Designing a minibinder against a fungal N-terminal domain

Our target is a fungal N-terminal domain-containing protein from Sordariales.

Target sequence: MEIAAAVIGVADVAVRTSSKLWALSAAWRDAPLDLHSLRDDLTRTERFFGEIRQSLDRISLTQPGSMCDIFMLGSDLHELIDEGSLALRRVEAIVDGFSAIKYADTKAHSDKIREMGSRRKLLWLRQSRKVARLRQELAHIKSSICRILIVQNV

Starting binder, 83 residues: SKRKAMRVFRKHARKMIKKVEKKLEEFKKLSPEELKREIGQLAEEAYQKFLKESGPISPALAQKYKERFERPANSMTEYILAQ

The predicted pose of the binder on its target:
């Protein structure tokens, strides 16, 4: 019950952040390749948590074993989902720090737009290791959830 | 170590859940306030036993495990109230 809400919340953060990355990449002429990779990874992450939600529905429909197995499973899953949510919100915070900047149509601002684009690329590079670490953490969390659910769905 | 802390946590979390399971029919008769108090006491007892057995751990890690005991306790409370 509370886990299903947590899963929906994580999926919402993933798709919301992916949408922000789409908007940023549309406004950023030379956006780094890892920005595009992150966008696609978050789209896959939303799909992953959608499948987890479906798996949770199947678990609630089956006859569980002992109370201990059920509540330890729920506790372990909820903890992993909360860790995923935290990692995704940290990625979102990084993405939020990069405002979408449209190409200005005024000539008075053309040089400032190019200068801002260069500064934005440097700012992204400073965050790229943190983003990579968060993506690795997220991948580990997703793998851990899969291991737990595979054992239970046999 | 983190590995020891996790092992000790699982040990006492399982004991807590088994205590509730053993008294399930008694707990079903409690008011919501009484049930929350009783299961909350079991969670606090499990957490204190965890602290003693795991040895010194950082305040941040201790708080993390306190919340980890509360989660199955809250889930069991909700499960019993739905009965």

All the structures and binding outcomes here are computed predictions, and none has been measured.

We begin with R68M, in the binder's third helix, where the arginine rests against the target's E79. The mutation makes a binder predicted to be about equivalent to its parent, the best design so far. Methionine also rests against E79, so a long side chain may be enough here. We keep the arginine.

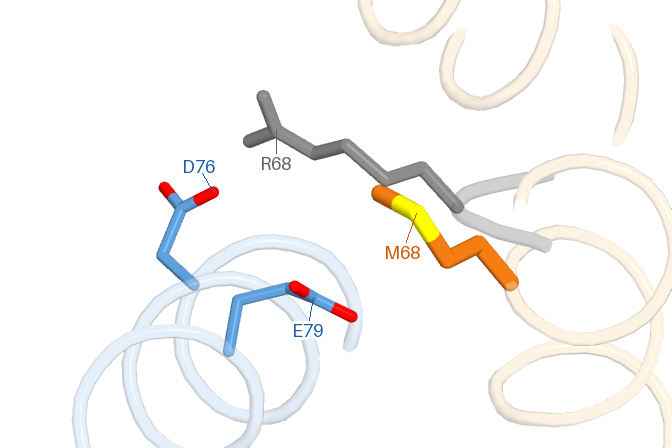
R68M beside the target's D76 and E79, with the old side chain in gray, the new one in orange and target residues in blue. Only one of the repeated predictions is pictured each time, with dashes for its possible hydrogen bonds; the text counts only contacts that most of the models share.

One turn back, K64H replaces a lysine that forms a salt bridge with the target's E79. The predicted interface becomes neither appreciably stronger nor weaker. Histidine hydrogen-bonds to the same glutamate, apparently an adequate substitute, and the parent stands.

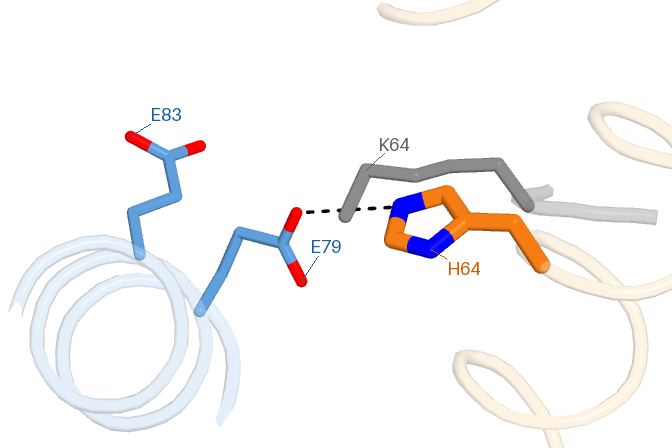
K64H with the target's E79 and E83.

In the first helix, F9D replaces a phenylalanine that only grazes the target's S75. It leaves a far weaker binder in the prediction, and we discard it. The model finds no reliable bound arrangement. So faint a contact hardly explains this; perhaps the ring supports the binder's own fold, or the acidic target disfavors another negative charge.

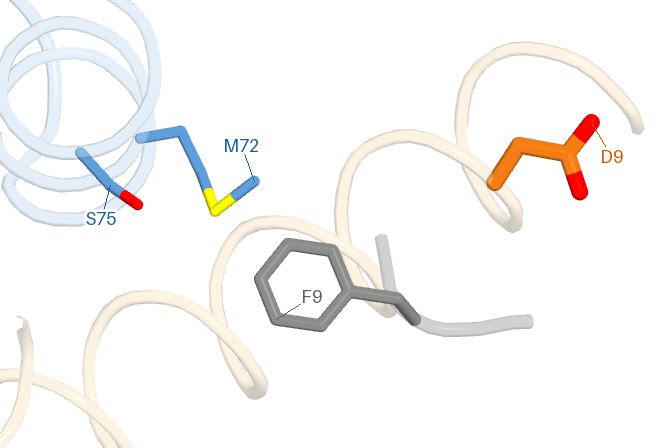
F9D, overlaid on the parent's pose, with the target's M72 and S75.

Further along that helix, E21 lies against the target's M67. The binder bearing E21W is expected to engage the target far less tightly than the parent does. It cannot be docked with confidence, possibly because the bulky ring fits poorly there, and we set it aside.

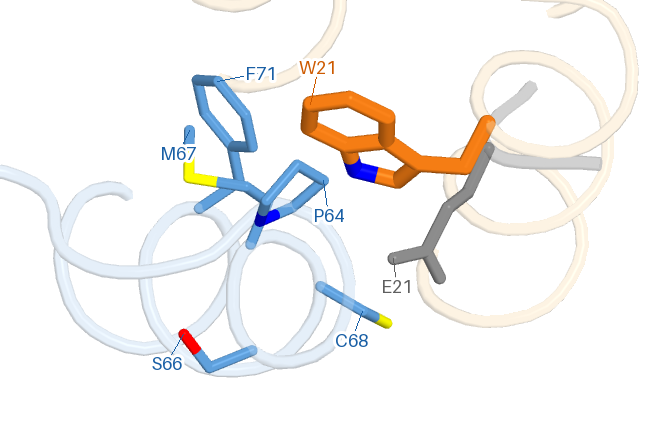
E21W with the target's P64, S66, M67, C68 and F71.

E21K gives that glutamate beside the target's M67 the opposite charge. Once it is introduced, predicted binding becomes far weaker, so E21 stays. Again there is no trustworthy pose. Since a flexible lysine fares as badly as tryptophan, glutamate itself may matter, although its contact does not tell us why.

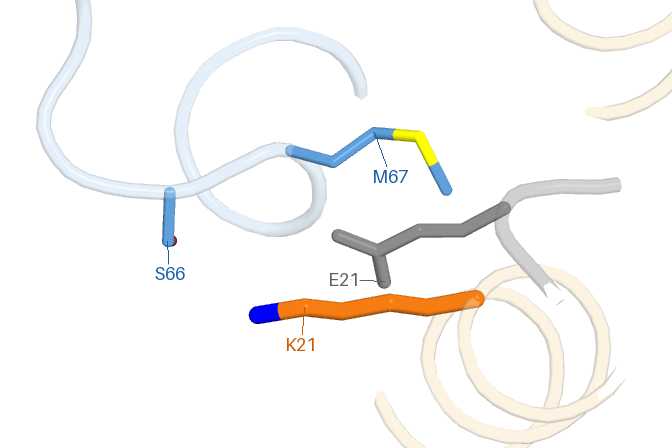
E21K with the target's S66 and M67.

Back in the third helix, S75V changes a binder serine that sits against the target's F71. In predicted binding, this makes the design far inferior to the parent, and we drop it. Valine still meets F71, while the target's M67 gains the binder's V20 and loses its L24. A branched side chain may crowd this spot and shift the helices.

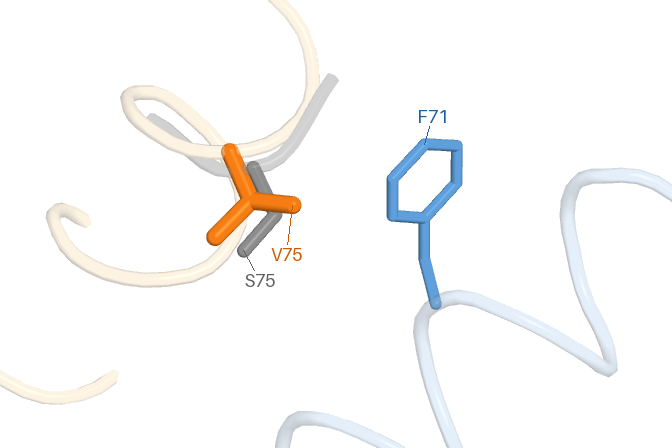
The binder's S75V with the target's F71.

Next is I17K, at a first-helix isoleucine nestled among the target's M67, C68, F71 and M72. Relative to the parent, it makes a much poorer predicted binder and is not kept. No convincing complex emerges, probably because burying a charge in this hydrophobic patch is costly.

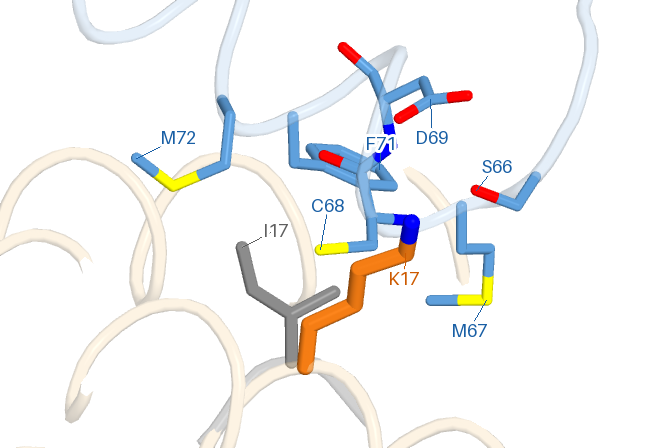
I17K, overlaid on the parent's pose, with the target's M67, C68, F71 and M72 and nearby residues.

Next door, K18Y replaces a lysine that just brushes the target's C68. The modelled interface stays about as strong. Tyrosine makes equally little contact, which suggests a tolerant position at the rim. The parent is unchanged.

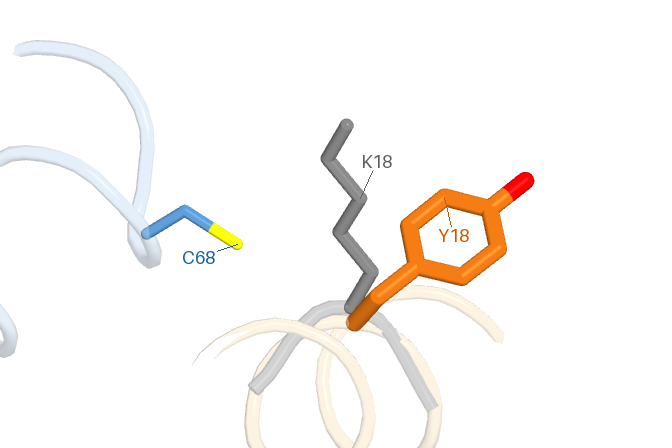
K18Y with the target's C68.

L24Y swaps out a first-helix leucine that leans on the target's M67. It leaves a binder predicted to be about equally good. Tyrosine keeps the contact, so there seems to be room for a ring but no reward for it. We stay with leucine.

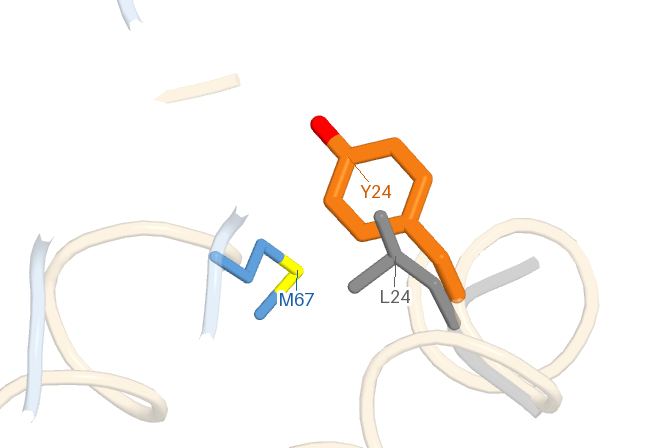
L24Y with the target's M67.

With F9I we return to the phenylalanine that skims the target's S75. This binder is predicted to engage less tightly than the parent, and we leave it behind. Isoleucine makes no lasting target contact, though the binder's R71 gains a salt bridge to the target's E79. Hydrophobic character seems to soften the loss seen with aspartate, but the ring's size or shape may also count.

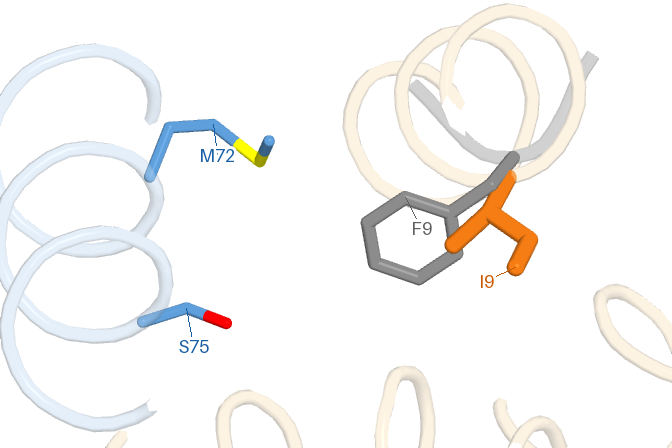
F9I with the target's M72 and S75.

I17V shortens the isoleucine touching the target's M67, C68, F71 and M72. With this mutation, the design becomes a weaker predicted binder, so I17 stays. Valine reaches C68 and F71 but loses both methionines. Taken with the lysine result, this suggests the site needs a side chain that is both nonpolar and large enough.

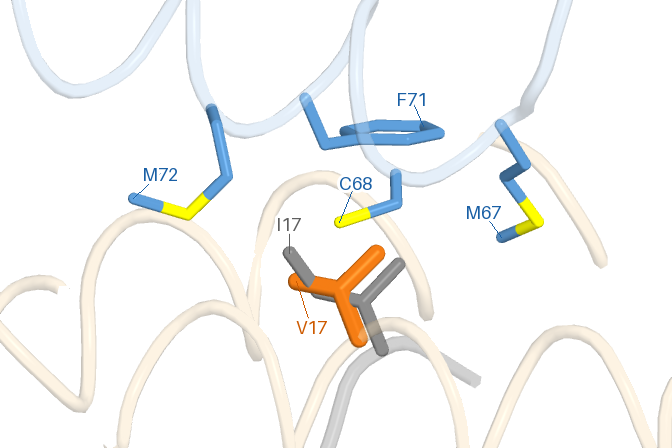
I17V with the target's M67, C68, F71 and M72.

In the third helix, N74R replaces an asparagine with no consistent target contact. For binding, it presumably makes the design superior to the parent. Arginine forms a salt bridge with the target's E2, and its length and charge likely put an idle position to work. This design becomes the parent.

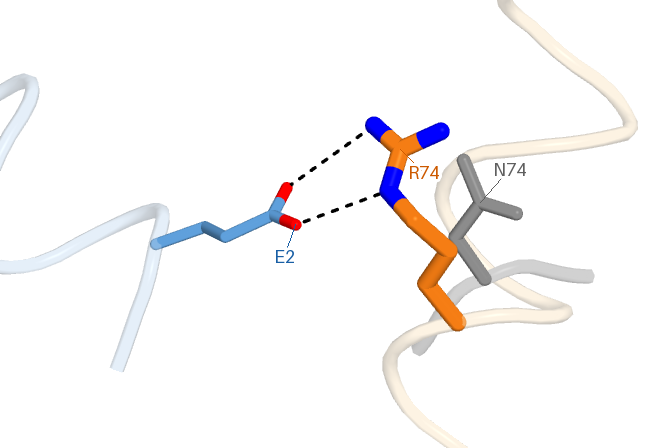
N74R with the target's E2.

On that background, M76F changes a third-helix methionine lying against the target's M67 and F71. It makes a far poorer binder by prediction, and we retain methionine. The ring keeps both contacts, and the binder's R14 and Y79 pick up the target's D69 and M67, respectively. But the binder's I17 and L24 lose M67, suggesting that the rigid ring disrupts the packing around it.

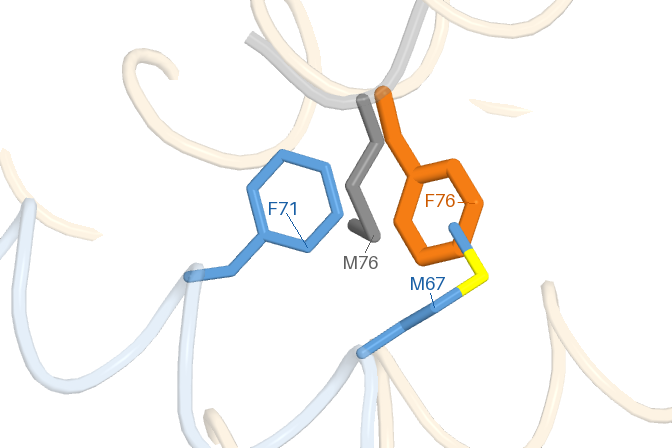
M76F with the target's M67 and F71.

K64L revisits the lysine paired with the target's E79. The computed interface is about as strong as before. Leucine has no persistent target contact, so, as histidine also suggested, this salt bridge seems to contribute little. The parent carries on with lysine.

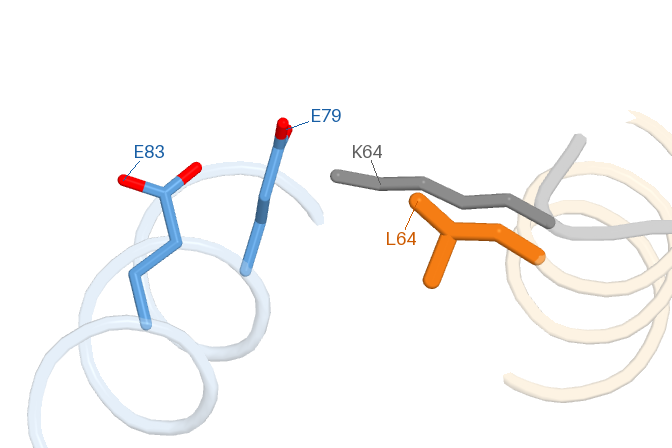
K64L with the target's E79 and E83.

R71N replaces a third-helix arginine that packs against and hydrogen-bonds to the target's H78, and forms a salt bridge with its D82. It leaves a weaker predicted binder and is not carried forward. Asparagine still touches H78, but the hydrogen bond and salt bridge are gone, probably because it is too short and uncharged.

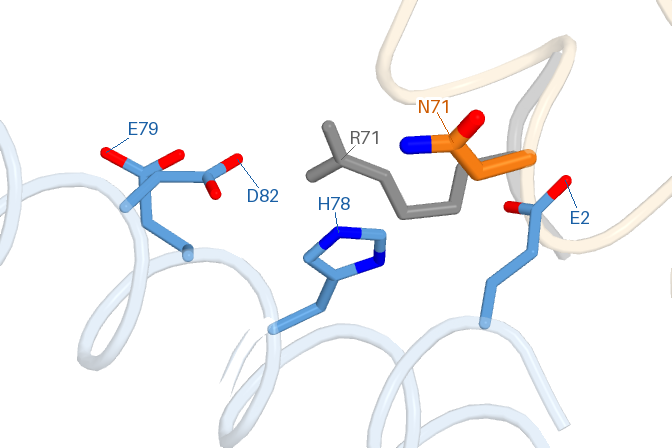
R71N with the target's E2, H78, E79 and D82.

Beside it, P72M replaces a proline in only glancing contact with the target's F71. This binder is expected to engage more tightly than the parent. Methionine packs against F71, while the binder's R68 gains a hydrogen bond to the target's S75 and its Y79 reaches the target's M67. Fuller packing probably helps, and removing a proline may also regularize the helix. This is our new parent, with N74R+P72M.

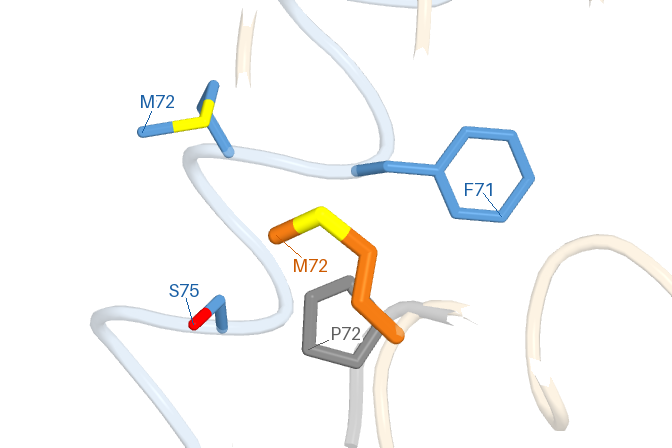
The binder's P72M with the target's F71, M72 and S75.

A13L enlarges a first-helix alanine resting on the target's M72. The design becomes neither a tighter nor a weaker binder, as modelled. Leucine keeps that contact, and the binder's E21 hydrogen-bonds to the backbone of the target's M67. However, the binder's L24 loses M67, and its R68 loses its bonds to the target's S75 and D76. These changes may offset each other, and we keep alanine.

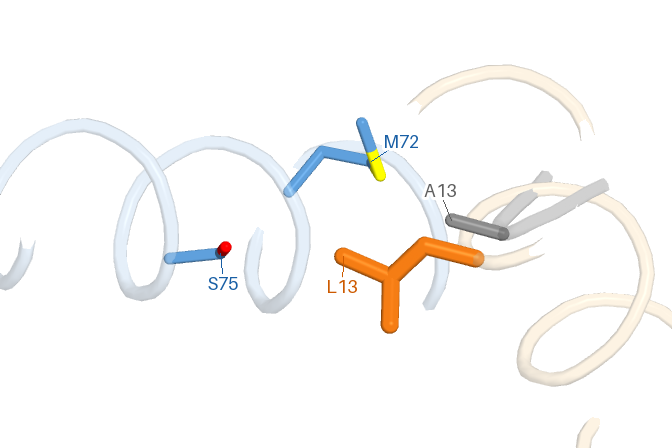
A13L with the target's M72 and S75.

The best design overall is therefore N74R+P72M, with a confidently modelled interface and far better predicted binding than the start.

Final sequence: SKRKAMRVFRKHARKMIKKVEKKLEEFKKLSPEELKREIGQLAEEAYQKFLKESGPISPALAQKYKERFERMARSMTEYILAQ

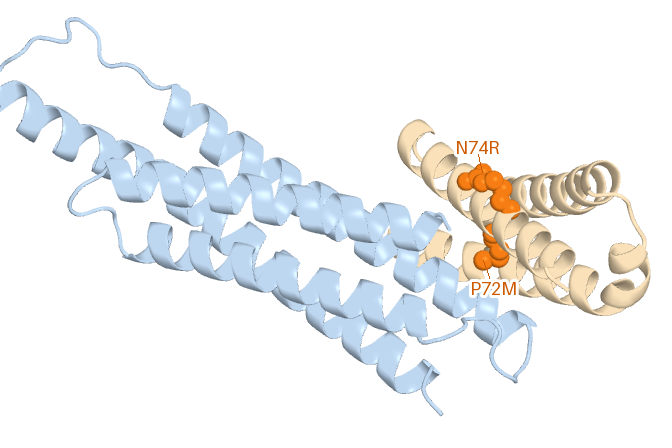
The final complex, with the target in pale blue, the binder in pale orange and the side chains that differ from the start as orange spheres.

So what does this target want? The predictions favor closely fitted hydrophobic packing over its M67, C68, F71 and M72. On the binder, that means a full-sized isoleucine at 17, flexible methionines at 72 and 76, and a small serine at 75, with Y79 alongside. Around this patch they favor long, positive side chains facing the target's acids, especially the binder's R71 reaching D82 and R74 reaching E2. The binder's R10 also pairs with the target's D76, though it was never varied.

The predictions also favor keeping the binder's F9 and E21, for reasons their contacts leave unclear, while positions 13, 18, 24, 64 and 68 tolerate the substitutions tried. They argue against charging or shortening position 17, branching at 75, a rigid ring at 76, and a short, neutral residue at 71.